The target is an N-acetyltransferase domain-containing protein from Sphaerobacter, possibly just one domain of the full protein.

Target sequence: MQAVYLTGPTVYLRAMVEDDKHHAAAWFDSRFPVNAARAEAFLKEKLQGDPWDARWHLLAIVRRSDEAVVGSCRIEFGKQTASLRFHMAPWLDDADVLRAEALELVVPWLRDEHELLVITVEIAADEQRTLAAAEAAGLKAAVRMREAIARAGHRVDLLIYQAVDPKVEADHA

Starting binder, a 71-residue miniprotein: SWEELAEVEVDDDGRVDVSEVLEDPPDVAEFRDAEFVNNDGESSFYVQLGDYLIAIVLSGNKLTIYRRELN

Predicted complex (target, then binder):
Amino acid sequence: MQAVYLTGPTVYLRAMVEDDKHHAAAWFDSRFPVNAARAEAFLKEKLQGDPWDARWHLLAIVRRSDEAVVGSCRIEFGKQTASLRFHMAPWLDDADVLRAEALELVVPWLRDEHELLVITVEIAADEQRTLAAAEAAGLKAAVRMREAIARAGHRVDLLIYQAVDPKVEADHA
Amino acid sequence: SWEELAEVEVDDDGRVDVSEVLEDPPDVAEFRDAEFVNNDGESSFYVQLGDYLIAIVLSGNKLTIYRRELN
Repeated sequence: MQAVYLTGPTVYLRAMVEDDKHHAAAWFDSRFPVNAARAEAFLKEKLQGDPWDARWHLLAIVRRSDEAVVGSCRIEFGKQTASLRFHMAPWLDDADVLRAEALELVVPWLRDEHELLVITVEIAADEQRTLAAAEAAGLKAAVRMREAIARAGHRVDLLIYQAVDPKVEADHA
Repeated sequence: SWEELAEVEVDDDGRVDVSEVLEDPPDVAEFRDAEFVNNDGESSFYVQLGDYLIAIVLSGNKLTIYRRELN
């Protein structure tokens, strides 16, 4: 297994490893209660997949100060596209700050290491630091899905941000 | 290069039922209640469908859907 390290001031990102099953509450994005058996089965399937057929990757987001797993970043590749999705541990007071840092690490890496026409990121409208990071990384808001995300006692919009290769954008104007 | 698939007028909310303009709508059909973000009168959204990239471009009240082949 190859680990990928993208290092920032507060977090770093690496490939998932088997021991991460013990921290599934932090990184496993599930609508159902998280349990170790589900996380282990998921990791076993992901870690044993054919690298040539891997359409998506899951990176652990690790806090440098204590080496705690604080979330995950899922990258799903199309032919010349990538879609990013972040999941942060629900107990974090600073989830938005850490997610923003992770986004700032991943987007430039995707641009440098892949020839992508489109990079897409889904961001909740109340995740202000992550929205600012996406804007700073050159992504633009394209779509708003009103009240798509449930919060305690209210709902928030989901925003879809994209970075598009300028050559592609210009060709149809 | 891009091929134009469809052209529709949009309502004031910028919502479009993509399934009514495409015979095999892409997963973008899940955006029926989605609202395009206006950037100085223009907006665009790109999504991959199989071997194609679909561009949905809003200009004023006109929404145009394009397709190009991916390599």

The site spans the target's strand and loop residues A141 to A148, with patches at G78 to T81, L117 and V118, and from I160 to the end of the chain. All structures and binding changes here are computed predictions, not measurements. Each round mutates the incumbent, the best binder so far.

## Round 1: positions 45, 53 and 70

What do F45L, L53K and L70K do together?

Result: Predicted affinity falls sharply, and the variant cannot be placed reliably. In the starting binder, F45 rests on target A142, V143 and Q162, L53 on L117 and V118, and L70 on K79 and Q80. A smaller side chain at 45 and charges replacing the leucines probably undermine this packing, though the effects cannot be separated.

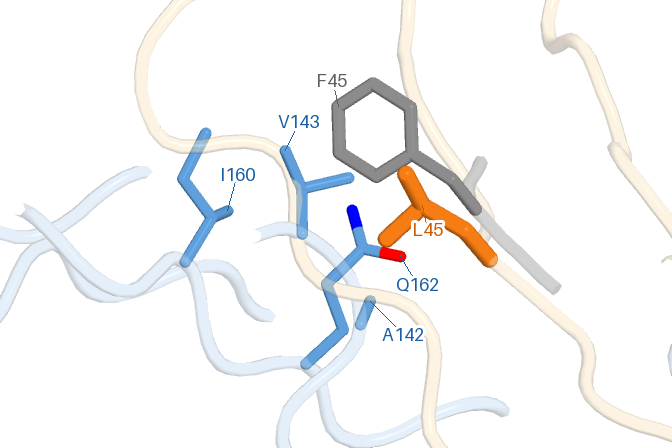
F45L overlaid on the earlier pose near target A142, V143, I160 and Q162, with the old side chain gray, the new one orange and target residues blue. Throughout, dashed lines are the polar contacts of just the one model drawn; only those that persist from model to model count as bonds in the text.

## Round 2: positions 35, 46 and 53

How do E35V, Y46H and L53R fare?

Result: This is expected to be a much weaker binder, again with an uncertain pose. The mutations remove E35's salt bridge to target R146, shrink the ring lying against target V118 and V164, and put another positive charge where L53 meets a greasy patch. Any could contribute.

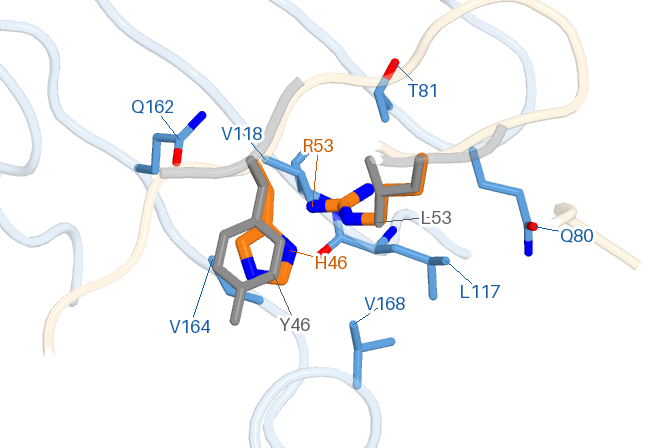
Y46H and L53R overlaid on the earlier pose near target L117, V118 and V164.

## Round 3: position 31

What happens with F31Y alone?

Result: Predicted affinity rises, making this the incumbent. The loop residue gains a hydroxyl and keeps its ring against target I160. Elsewhere, binder V57 now meets target H172, and binder R68 meets V168. The contacts do not show why the hydroxyl helps.

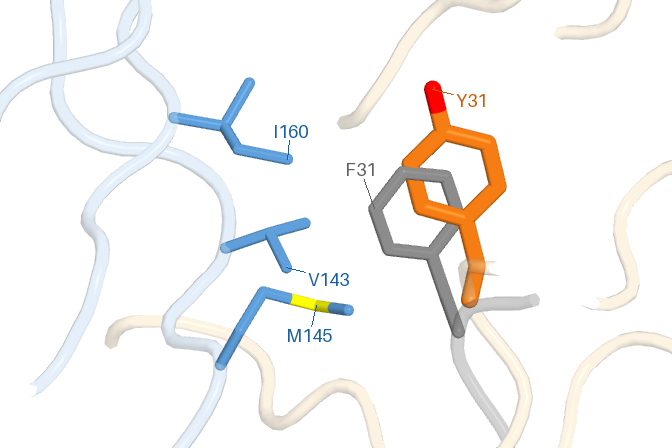
F31Y beside target V143, M145 and I160.

## Round 4: positions 34, 43 and 55

What comes of A34V, S43T and A55R?

Result: Predicted affinity falls. V34, like the alanine, only grazes target V143 to M145. T43 trades a hydrogen bond to target A142's backbone for packing, and R55 reaches target H172. Binder W2 and R68 lose interactions with target V168, which may outweigh the additions.

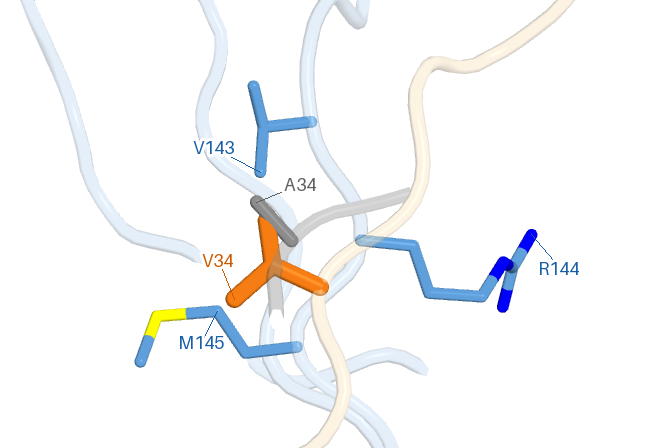
A34V beside target V143, R144 and M145.

## Round 5: position 43

What does S43T do by itself?

Result: Predicted affinity holds about level, and the incumbent stays. This strand position again swaps its hydrogen bond for packing against target A142, apparently an even trade. The previous loss therefore probably involves A34V, A55R or the combination.

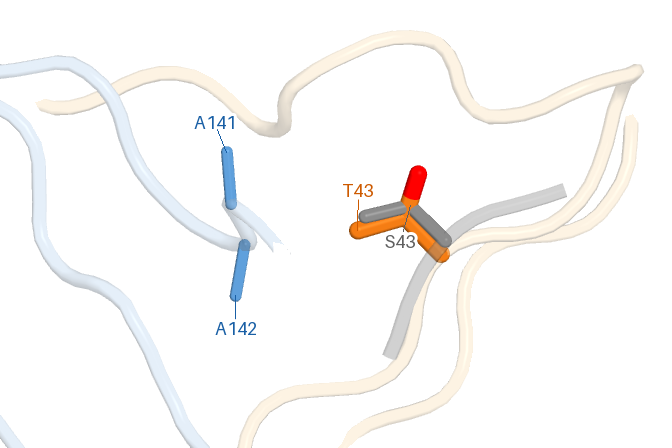
S43T beside target A141 and A142.

## Round 6: positions 44, 46 and 51

How does the binder respond to S44A, Y46M and D51Y?

Result: A far weaker binder is expected. Position 44 stays peripheral, and M46 keeps the tyrosine's contacts with target V118, V164 and Q162. In the loop, Y51 cannot replace aspartate's salt bridge to target K79. That is a plausible cost, although binder W2 and R68 also lose interactions with target V168.

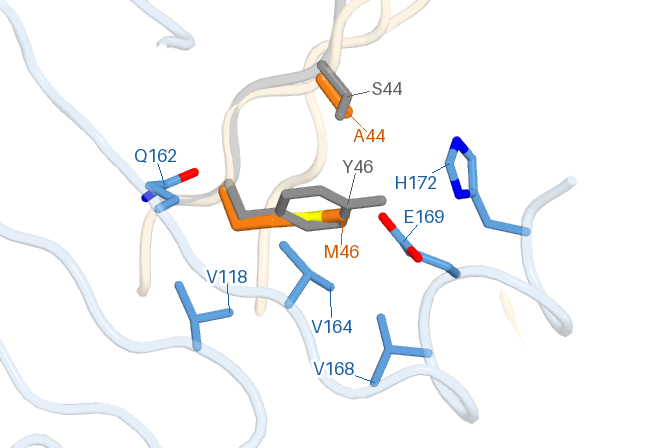
Y46M and S44A near target V118, Q162 and V164.

## Round 7: positions 44, 48 and 57

What follows from S44N, Q48Y and V57S?

Result: Predicted affinity drops steeply. Binder Q48 hydrogen-bonds to target T81 and the backbone of K79, whereas Y48 merely lies against them. S57 gives up valine's packing on target H172, and N44 makes only glancing contact. Losing the hydrogen bonds at 48 may matter, but is not tested alone.

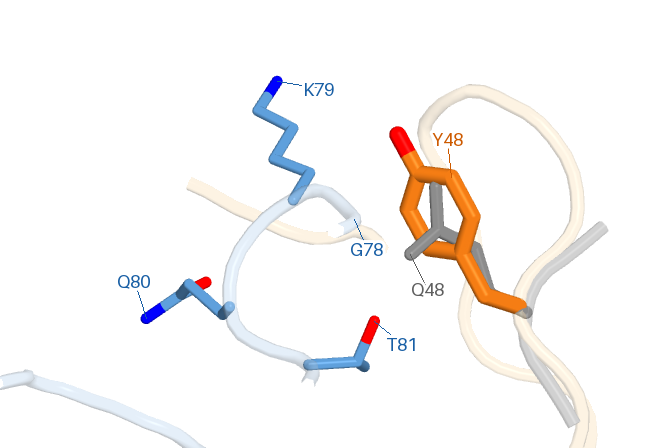
Q48Y beside target G78, K79, Q80 and T81.

## Round 8: positions 2, 30 and 68

Where do W2F, E30K and R68L lead?

Result: Predicted affinity is essentially unchanged, so none is kept. F2 lacks tryptophan's ring NH and loses the hydrogen bond to target V168, but nestles against V168, D171 and H172. K30 forms a salt bridge with target E122, while L68 gives up arginine's contact with V168. Gains and losses may cancel.

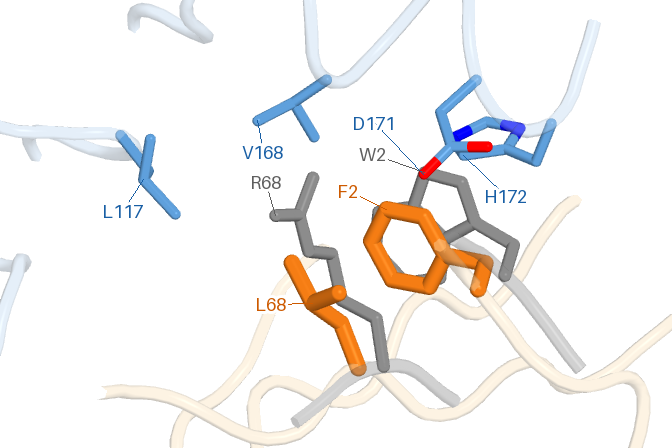
W2F and R68L near target L117, V168, D171 and H172.

## Round 9: positions 15, 30 and 55

What is the effect of R15L, E30K and A55R?

Result: Predicted affinity rises substantially, and all three enter the incumbent. On the binder's helix, R15 sits close to the like charge of target R146; leucine removes that likely repulsion and leans on target V143. Strand residue R55 hydrogen-bonds to the backbone of target E169 and D171, beyond alanine's reach. K30 has no lasting contact.

Binder Y31 leaves target I160 and, along with D33, bonds to R146's backbone, while binder V28 meets target M145. R15L is a tempting explanation, since the other mutations have appeared before without a gain, but it is never isolated.

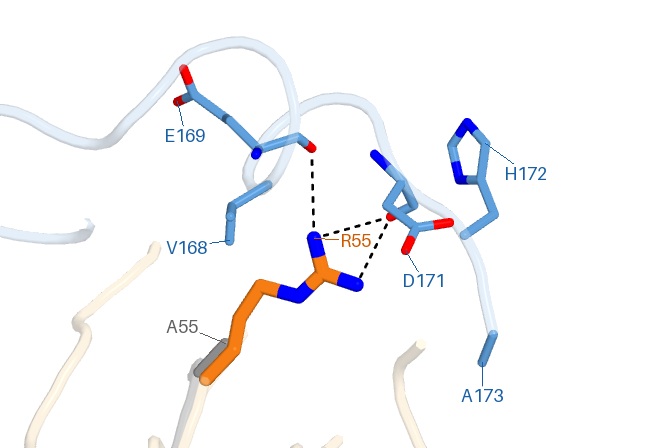
A55R beside target V168, E169, D171, H172 and A173.

## Round 10: position 33

What does D33I change?

Result: The variant is expected to be a much weaker binder. Loop residue D33 pairs backbone to backbone with target R146, which I33 only brushes. Binder Y31 loses its bond to R146 too, and L15 leaves target V143. Since the lost pairing uses backbone atoms, aspartate probably supports a loop shape that branched isoleucine disfavors.

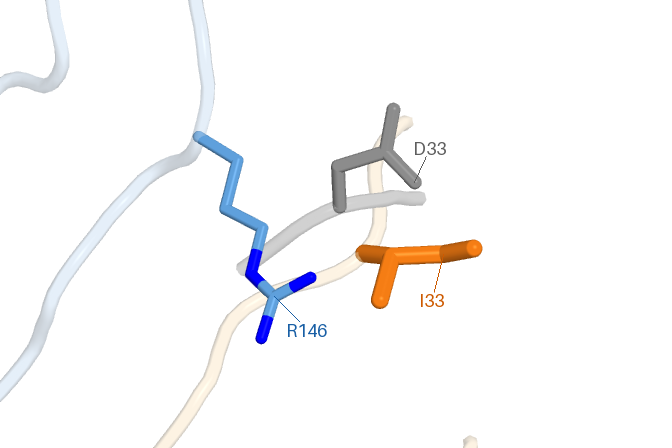
D33I beside target R146.

## Round 11: positions 39, 44 and 68

How do N39P, S44V and R68L play out?

Result: The modelled affinity falls. Loop residue N39 hydrogen-bonds to target A141's backbone, and proline, with no donor, loses that link. Positions 44 and 68 are marginal before and after. Binder L15, V28 and Y31 also lose packing on target V143 or M145, suggesting a wider disturbance.

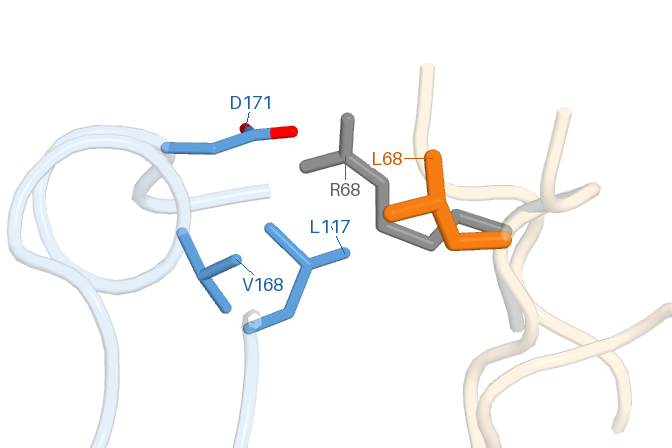
R68L near target L117, V168 and D171.

## Round 12: position 48

What about Q48E?

Result: Predicted affinity hardly moves, and Q48 stays. Glutamate is nearly the same shape as glutamine. It keeps the hydrogen bonds to target K79 and T81, adds one to Q80's backbone and fits closely against the loop. The extra contacts bring no evident benefit, perhaps because shielding a charge from water has a cost.

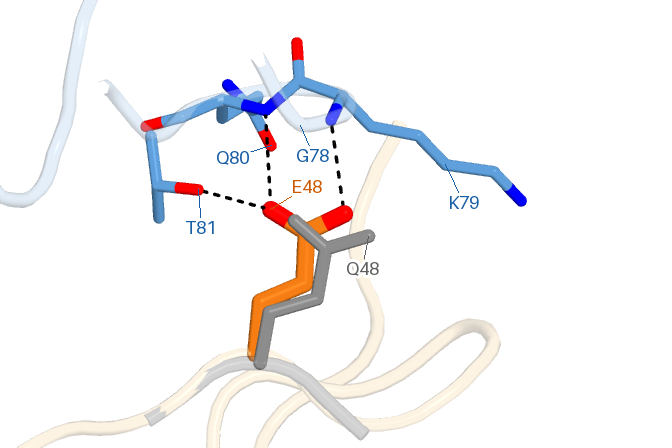
Q48E beside target G78, K79, Q80 and T81.

## Round 13: positions 29, 34 and 59

What do A29P, A34V and S59K bring?

Result: A weaker binder is predicted. Positions 29 and 59 have no stable target contact before or after. V34 now presses on target V143, but binder L15 loses that contact, and V28 and Y31 leave target M145. Valine may displace L15, or proline may reshape the loop.

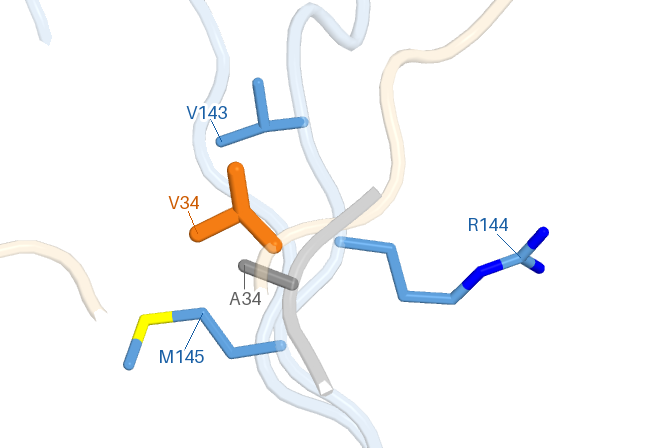
A34V beside target V143, R144 and M145.

## Round 14: positions 2, 39 and 43

How do W2F, N39A and S43T combine?

Result: Predicted affinity declines. F2 loses tryptophan's hydrogen bond to target V168 and its contact with A173, though it gains a backbone bond to D171. A39 drops the bond to target A141, and T43 adds contact with A142. W2F and S43T have each appeared in neutral variants, which points tentatively to N39A.

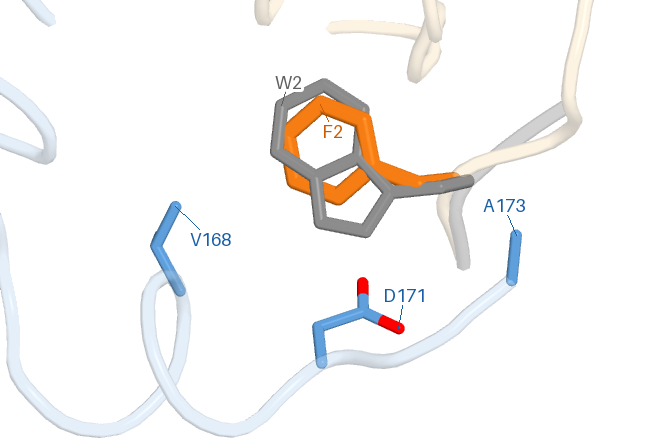
W2F beside target V168, D171 and A173.

## Round 15: position 45

What happens with F45K?

Result: Predicted affinity plunges, and the pose shifts. K45 hydrogen-bonds to target A141's backbone but abandons the ring's packing on A142, V143 and Q162. Binder W2 and L15 lose packing as well. The phenylalanine appears to be an anchor that a flexible, charged side chain cannot replace.

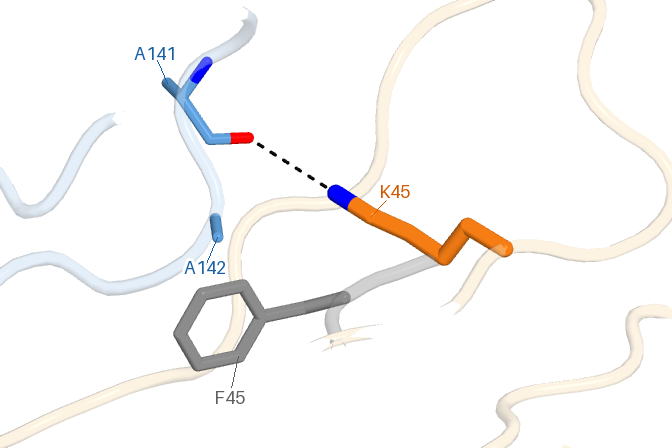
F45K near target A141 and A142, with the old binder overlaid on the new pose.

## What this target wants

The best design comes from round 9 and carries R15L, E30K, F31Y and A55R. It is expected to be a much stronger binder than the start, with a confidently modelled interface.

Final sequence: SWEELAEVEVDDDGLVDVSEVLEDPPDVAKYRDAEFVNNDGESSFYVQLGDYLIRIVLSGNKLTIYRRELN

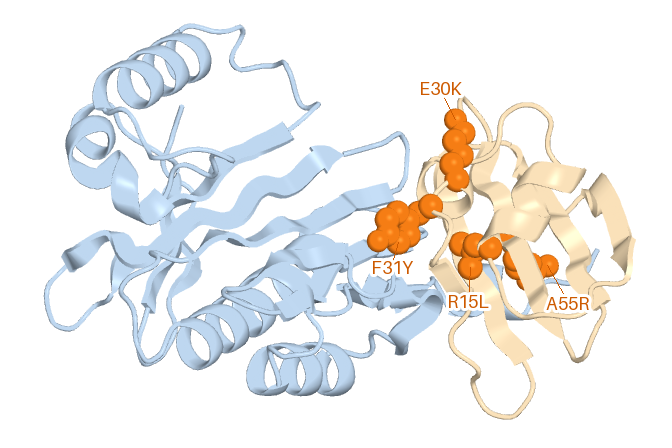
The final complex, with the target pale blue, the binder pale orange and the changed side chains as orange spheres.

The predictions favor backbone pairing from binder D33, E35 and V37 to target R146, R144 and A142, with hydrophobic cover from F45 and L15 around target V143. Single mutations support phenylalanine over lysine at 45, aspartate over isoleucine at 33 and tyrosine over phenylalanine at 31. Glutamine or glutamate suits 48.

Less directly, they favor binder Y46 and L53 on the patch around target V118, acids at 35 and 51 facing target R146 and K79, and hydrogen-bond donors at binder 2, 39 and 55 reaching the target's backbone. They argue for avoiding positive charge at 15, 45 and 53, and changes that pull the binder's 28 to 33 loop away from target M145 and R146.